Reshaping a minibinder for an aminopeptidase P family protein

The starting design was an 86-residue minibinder with three helices, modelled against an aminopeptidase P family protein from Bacteria candidate phyla. Its second and third helices lay against a helical patch of the target, while the long loop after its first helix reached toward another part of the surface.

Target sequence: MDCTGRVDAFAAKMGKYDLDLALLFDRDDIRYFTGFRLNRVVSSILAVSRDGDPTYIVAQLDLKRAKRDCWIEQVIPFPEDTPNYLAALTPLFRGTLRRIGVEKDTLTLAQMEYMMEIAGVGVEFVDVRALTAQLRIIKSEEEIACIRRAADVASRVMNKVRQEIRPGVREGELASWTSYLMVKEGAEGPSFEPFMMSGENAWLPQRVASQKVLQEGELVLLDMGAVCDGYCSDITRTFAVGEISQEQKRVFQIAWKAQQAAIGAVRPGVHAFEVDAAAREIVEAEGLGVYFPHLTGHGVGVSVHEAPILDKGVDTVLQPGMVVTVEPGVYLPGVGAARVEDMVLVTTSGCELLTNATRDLV

Starting binder: SRDRRRAEFAEAFRRLFRDDFRDYRRFRDSGDHGGDPPPPYELFQEFFRLFLRFFHDHFGDDPTFSEFLAFYSLFLELFQEYFREF

The predicted pose of the binder on its target:
Amino acid sequence: MDCTGRVDAFAAKMGKYDLDLALLFDRDDIRYFTGFRLNRVVSSILAVSRDGDPTYIVAQLDLKRAKRDCWIEQVIPFPEDTPNYLAALTPLFRGTLRRIGVEKDTLTLAQMEYMMEIAGVGVEFVDVRALTAQLRIIKSEEEIACIRRAADVASRVMNKVRQEIRPGVREGELASWTSYLMVKEGAEGPSFEPFMMSGENAWLPQRVASQKVLQEGELVLLDMGAVCDGYCSDITRTFAVGEISQEQKRVFQIAWKAQQAAIGAVRPGVHAFEVDAAAREIVEAEGLGVYFPHLTGHGVGVSVHEAPILDKGVDTVLQPGMVVTVEPGVYLPGVGAARVEDMVLVTTSGCELLTNATRDLV
Amino acid sequence: SRDRRRAEFAEAFRRLFRDDFRDYRRFRDSGDHGGDPPPPYELFQEFFRLFLRFFHDHFGDDPTFSEFLAFYSLFLELFQEYFREF
């Protein structure tokens, strides 16, 4: 994917906000601008000057590969002679800098304090999260193609993992198998640690796969996604472990109906809160509103969770090229939980479903 | 035989894990990690990705779920052994 135009677009926004320099620390923003895959346990910094000239700052160990594979010509290492890698920023803070953009939600207080010290008096740090979000929220055709591949992988993996659902299997075993199948199907790996929530772990959501054994009569909720070419997918399905009660079937049917209503509301020109309302009203009409305690959906791109958010009071107007999840859930204590999640692309006339896995409870 | 190949696979993975742990220890001790040590869950995920790639590349075609779990258990044992405080 050609990422060179993305830095130019960001630099144009920097000018409107009178930024002299932007320093990007967020792993997903950096992946977006560089297209370069870096080990999750290692930090890097992307610096963009007012003129739109990027400098990519990496660890010594990553320098040769970054110089070979990253499109950015100026790639420099962290200093060898100090344990604080932020010392690499000192040359960039020279002269007349007055306004520096950073992703404030990514930095620790210690990192921010260090940067304030080396920048000196009179330098303002400005949050650029809204700027990077604006660039990422509308997907290009190339981005959509990556997301389709990630969605296709996740859909196939979902259908394969469900085949192993039976009494006696552990939640952690399903999660590890999911992660393996993502690799086998050609993904970089899972976009997040898979959620395998069964029985009590589903209606008292644990949001991890535990050592709990699946038991006859439970609902099990599988939440997974893949990464292809840096782009994520996200899909949830709920399945029965053997025979379940009529009350559990009702919980599933309500979540399913809510999800279909919300998908039916996705089109250009609607507000995010209207999509949320479509799902939430179905659940509320059944008297279960308090058991749907989360958003209806979120954007997907290089991050598994990004703008826009589909929730109460969110005024974002949906536009063609946005990719969102639609994932209402009902978590009824003592009975069961269900969530059905799909990704949709907002088109010029409505939406297109990107995920395709069985919705059958069994 | 398949049994011999699988024993050789397990031995090869033990060597790979040990070597990667040695490299991680050198990396951790060098200060060339770009900040604070990674959180324990990210460290587990990185070594788990090593296992997934190795299993995919070297196990053979179409493993069953049970076959995968046998080697996943090996990975868990090695991780616990080398990272005893996690």

All structures and binding outcomes described here came from computation, and none was measured in an experiment.

Binder residues F48, L52, F55, F65, F68 and Y72 formed a largely aromatic face over the target's S176, W177, S179, Y180 and V183. At its edge, binder D62 made a salt bridge with target K184. Elsewhere, binder P38 and E46 rested on target V41, and binder D32 hydrogen-bonded to the backbone of target Q60 and L61. A script chose the swaps, applying each round's changes to the current lead, the best design so far.

Round 1 paired D62Y with T64N, and the predicted effect was negative. Both positions lie in the loop before helix 3, where D62 had paired with target K184 and T64 had only grazed target W177. Tyrosine cannot replace aspartate's negative charge, so losing the salt bridge is a plausible cause, though neither swap was tested alone. The variant could not be placed reliably on the target, and the starting design stayed.

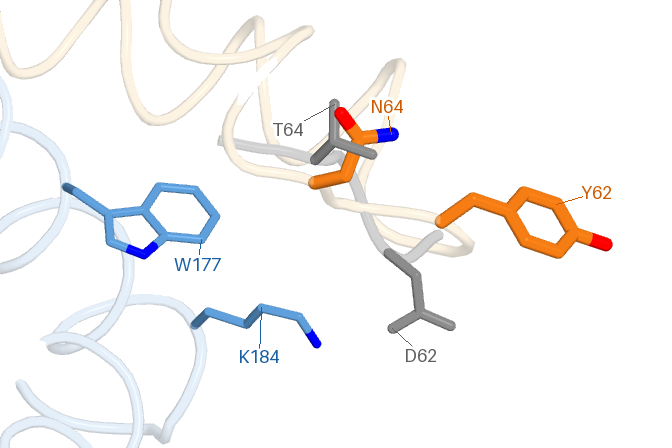
D62Y and T64N near target W177 and K184, with old side chains in gray, new ones in orange and target residues in blue. These views use one predicted model apiece and draw its polar contacts as dashes; the discussion ignores those that don't recur across predictions.

Round 2 made F68Y and L69Y in helix 3, and came out behind in the prediction. F68 had nestled against target S176, W177 and Y180, with L69 against E173. The swaps added hydroxyl groups, which are costly to bury without a partner, and extra bulk at position 69. Either could have spoiled the fit, but the variant's position was too uncertain to tell. Both swaps were dropped.

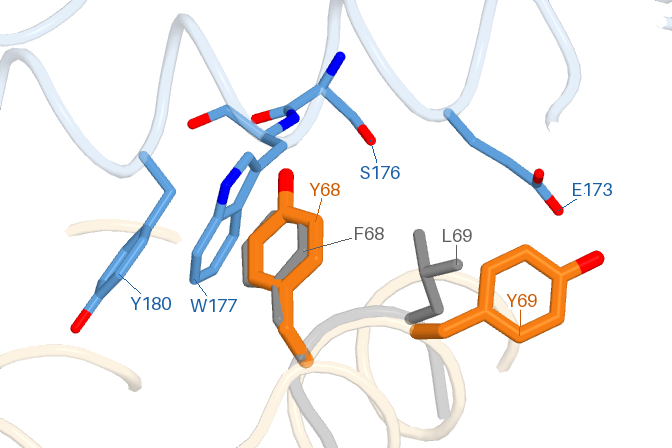
F68Y and L69Y, overlaid on the earlier design's pose, beside target E173, S176, W177 and Y180.

Round 3 combined F27Y in helix 1 with D32G in the long loop, and the modelled interface improved. F27 had only brushed target V42 and L61, whereas Y27 settled against both. G32 gave up the aspartate's hydrogen bonds and just skimmed target A59, while binder Y41 gained a hydrogen bond to target E193. A more flexible loop may have let the ring seat closer, although the credit cannot be divided between the swaps. This became the current lead.

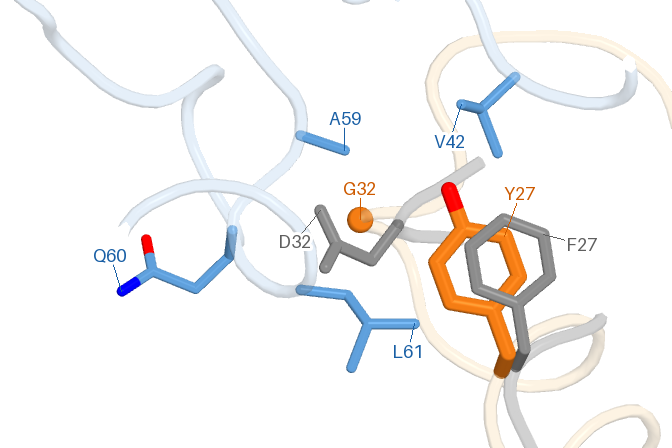
F27Y and D32G with target V42, A59, Q60 and L61.

Round 4 tried F65W, which was predicted to be severely damaging. At the start of helix 3, F65 had sat among target E164, V169, E173 and W177. No dependable binding arrangement emerged with tryptophan, suggesting that its larger, rigid double ring did not fit that niche. The current lead kept F65.

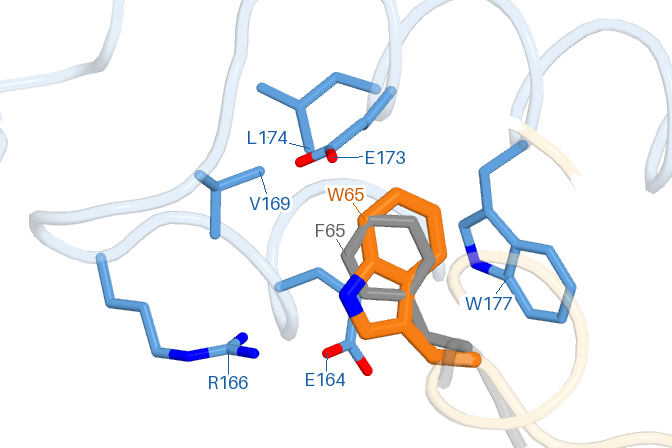
F65W among target E164, R166, V169, E173, L174 and W177.

Round 5 introduced L52Y in helix 2, and it was predicted to destabilize the complex. Leucine had lain against target S179, Y180 and V183. Where helices pack closely, a long aromatic side chain can prop them apart. That may have happened here, but the variant gave no trustworthy placement to inspect, and it was discarded.

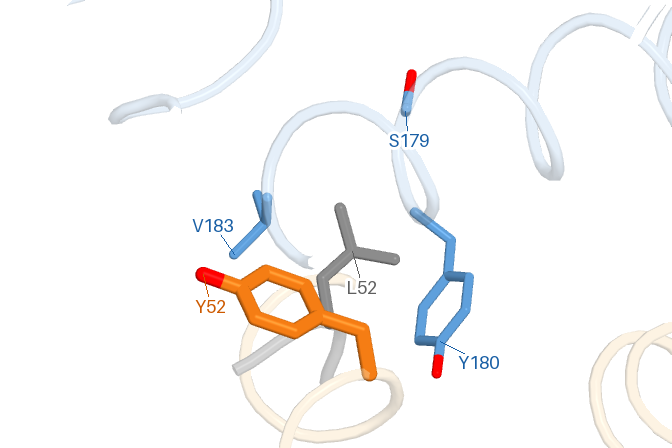
L52Y facing target S179, Y180 and V183.

Round 6 brought P38A and F65M, and came out far ahead in the prediction. In the long loop, A38 leaned on target V41 as proline had. M65 kept the phenylalanine's contacts with target E164 and W177, but not those with V169 and E173. Binder Y41 also lost its hydrogen bond to target E193, and binder R49 came near the similarly charged target R37, so the contacts alone do not explain the gain. Flexible methionine may suit the niche better than either ring tried there, though P38A could also have contributed. Both swaps were carried forward.

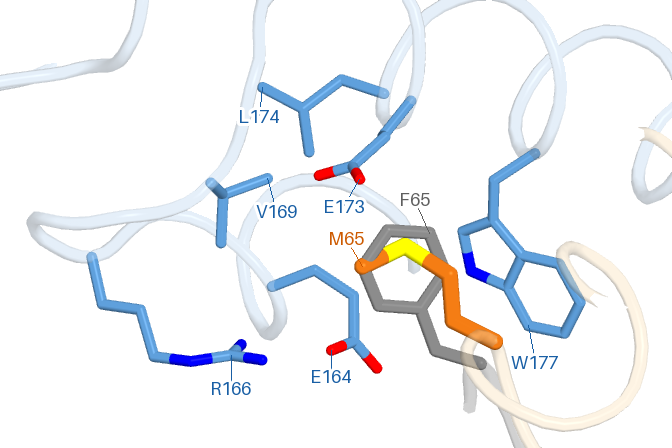
F65M among target E164, R166, V169, E173, L174 and W177.

Round 7 tested E46T in helix 2, which was predicted to be tolerated, with little change either way. Glutamate had stretched across target N39, R40 and V41, while the shorter threonine reached only V41. The extra reach and negative charge apparently added little. The current lead was unchanged.

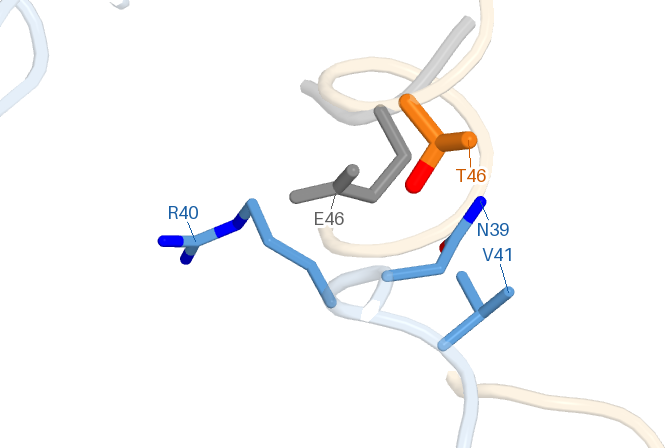
E46T alongside target N39, R40 and V41.

Round 8 paired R26G with L43E, and the modelled interface deteriorated sharply. R26, in helix 1, had no lasting contact with the target, while L43, in helix 2, had rested on target V41. Glutamate put a charge where a hydrophobic contact had been, and glycine may have loosened the first helix. Either could explain why the variant found no convincing position, and neither was kept.

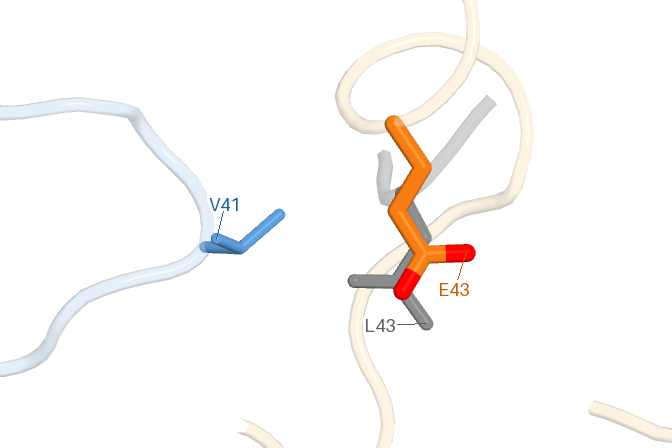
L43E next to target V41.

Round 9 made F48S in helix 2, and the predicted effect was roughly neutral. The ring had pressed on target S176 and S179, whereas serine made no consistent contact. Packing against those small polar residues seemed to be worth little, a reminder that a large interface side chain can be dispensable. With no clear gain, F48 stayed.

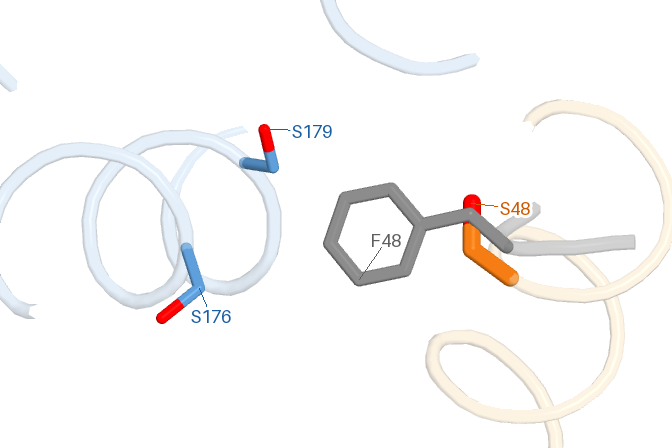
F48S opposite target S176 and S179.

Round 10 combined F59M with T64S, and came out about level in the prediction. Position 59, at the end of helix 2, did not engage the target steadily with either side chain, and S64 grazed target W177 as threonine had. Binder L43 lost its contact with target V41 at no evident cost, hinting that round 8 involved more than the loss of that packing. The swaps were not adopted.

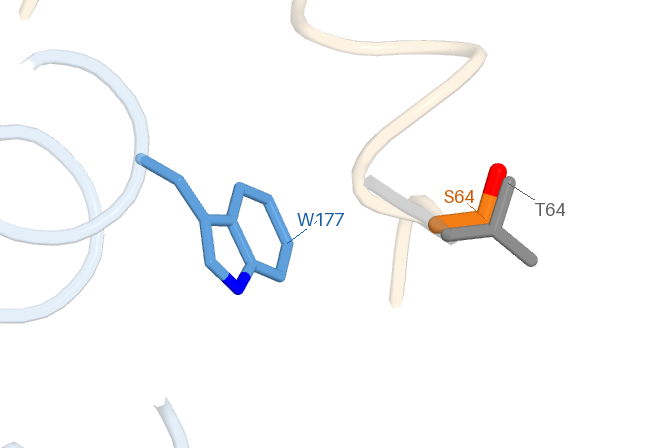
T64S near target W177.

Round 11 tried L52A, which was predicted to be advantageous. Alanine kept the contact with target V183 and gave up S179 and Y180. Farther away, binder Y24 gained packing on target V41, Y27 a hydrogen bond to target S43, and S30 a contact with target E80. In exchange, binder A38, F48 and H56 lost contacts with target V41, S176 and V183, respectively. Together with L52Y, this suggests that a smaller side chain at position 52 let the whole binder settle more favorably. The variant became the current lead.

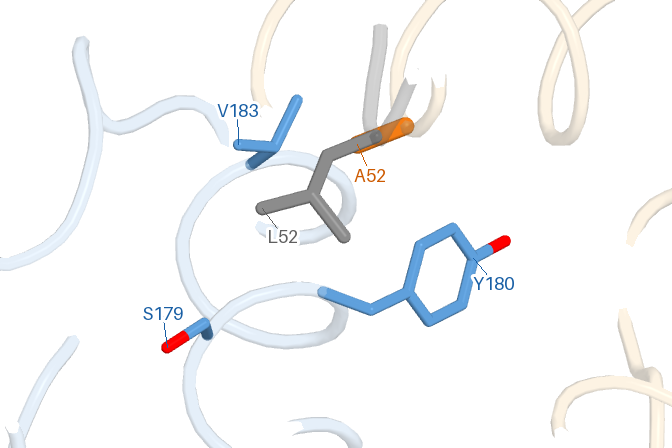
L52A facing target S179, Y180 and V183.

Round 12 introduced A12E and R53Q, and the pair was predicted to be tolerated without clear benefit. Position 12, in helix 1, had no persistent target contact before or after. Position 53, in helix 2, only skimmed target V183 with either residue. Both seemed too peripheral for their charges to matter much, and the current lead stood.

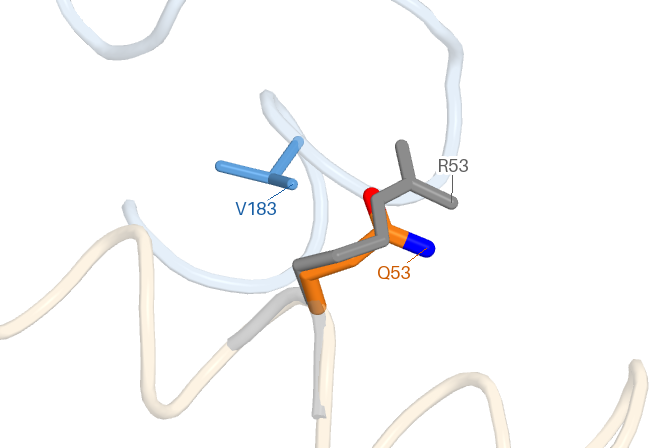
R53Q near target V183.

Round 13 made G31Q and H33I in the long loop, and the predicted effect was negative. G31 had formed backbone-to-backbone hydrogen bonds with target E80 and Y85, and Q31 kept only the link to Y85. H33 had lain against target F78 and Y85, whereas I33 touched N84 and made a backbone hydrogen bond with P83. Binder E42 gained a salt bridge to target R40, and A38 returned to target V41. However, binder Y27 and S30 slipped off target L61 and E80, and D36 lost its hydrogen bond to target S43. The rearranged loop apparently gave up more than it gained, and the swaps were dropped.

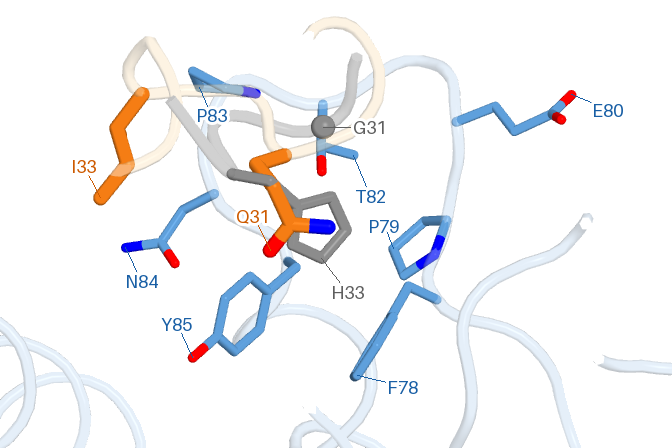
G31Q and H33I along the target loop containing F78, E80, P83, N84 and Y85.

Round 14 paired G31Q with G60P, and came out behind in the prediction. Position 60, in the loop after helix 2, made no steady contact in either form. Q31 lost the glycine's backbone hydrogen bonds and merely brushed target F78, T82 and Y85. Binder A38 regained target V41, but Y27 lost its hydrogen bond to target S43 and its packing on L61, and S30 left target E80. The similar losses in both G31Q variants suggest that the loop relied on glycine's small size or backbone freedom, although that swap was never tested alone. The current lead was retained.

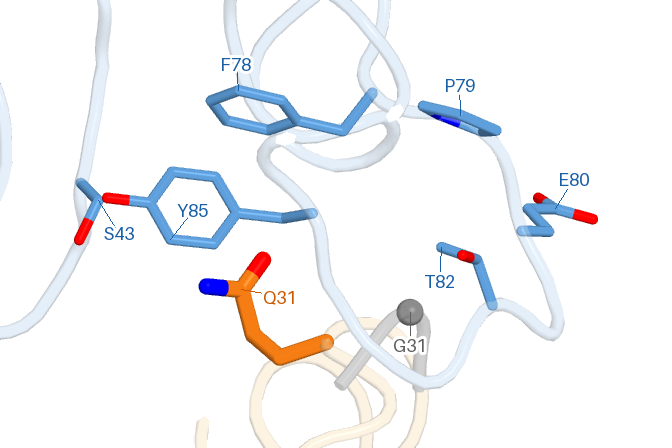
G31Q with target S43, F78, P79, E80, T82 and Y85.

The best design overall was the one from round 11. It carried F27Y, D32G, P38A, L52A and F65M, and came out far ahead of the start in the prediction, with a confidently modelled interface.

Final binder: SRDRRRAEFAEAFRRLFRDDFRDYRRYRDSGGHGGDPAPPYELFQEFFRLFARFFHDHFGDDPTMSEFLAFYSLFLELFQEYFREF

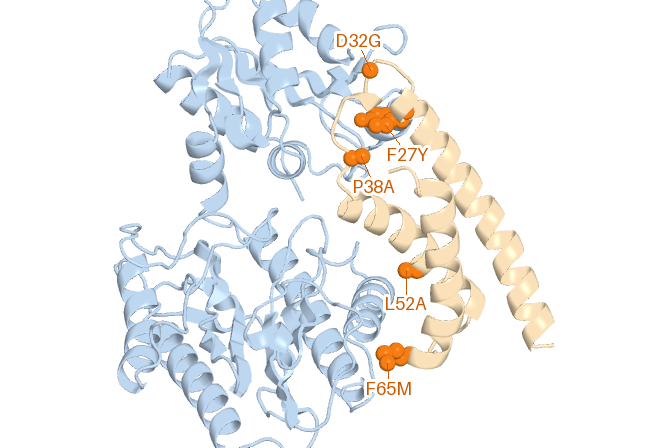
The whole final complex, with the target in pale blue, the binder in pale orange and side chains that differ from the start as orange spheres.

On the target's helical patch, the predictions favored hydrophobic cover without excess bulk. That meant a small residue at binder position 52 against target V183, and probably a flexible one such as methionine at 65, against target E164, V169 and W177. Binder F55, H56, P63 and F68 surrounded target Y180, and acidic D62 paired with target K184.

Against the target's loops, the favored design used tyrosine at binder position 27 to pack on target V42, A59 and L61 and hydrogen-bond to S43. It kept glycine at 31 for backbone bonds to target E80 and Y85, with H33 against target F78 and Y85 and another glycine at 32. Binder Y41 and Q45 added hydrogen bonds around target E193, P190 and R40, but were never varied. Positions 12, 46, 48, 53 and 59 accepted the swaps tried.

The predictions argued most directly against tyrosine at binder position 52 and tryptophan at 65. On the weaker evidence of paired swaps, they also discouraged replacing G31, removing the charge at 62, placing tyrosines at 68 and 69, and combining a helix glycine at 26 with an acid at 43.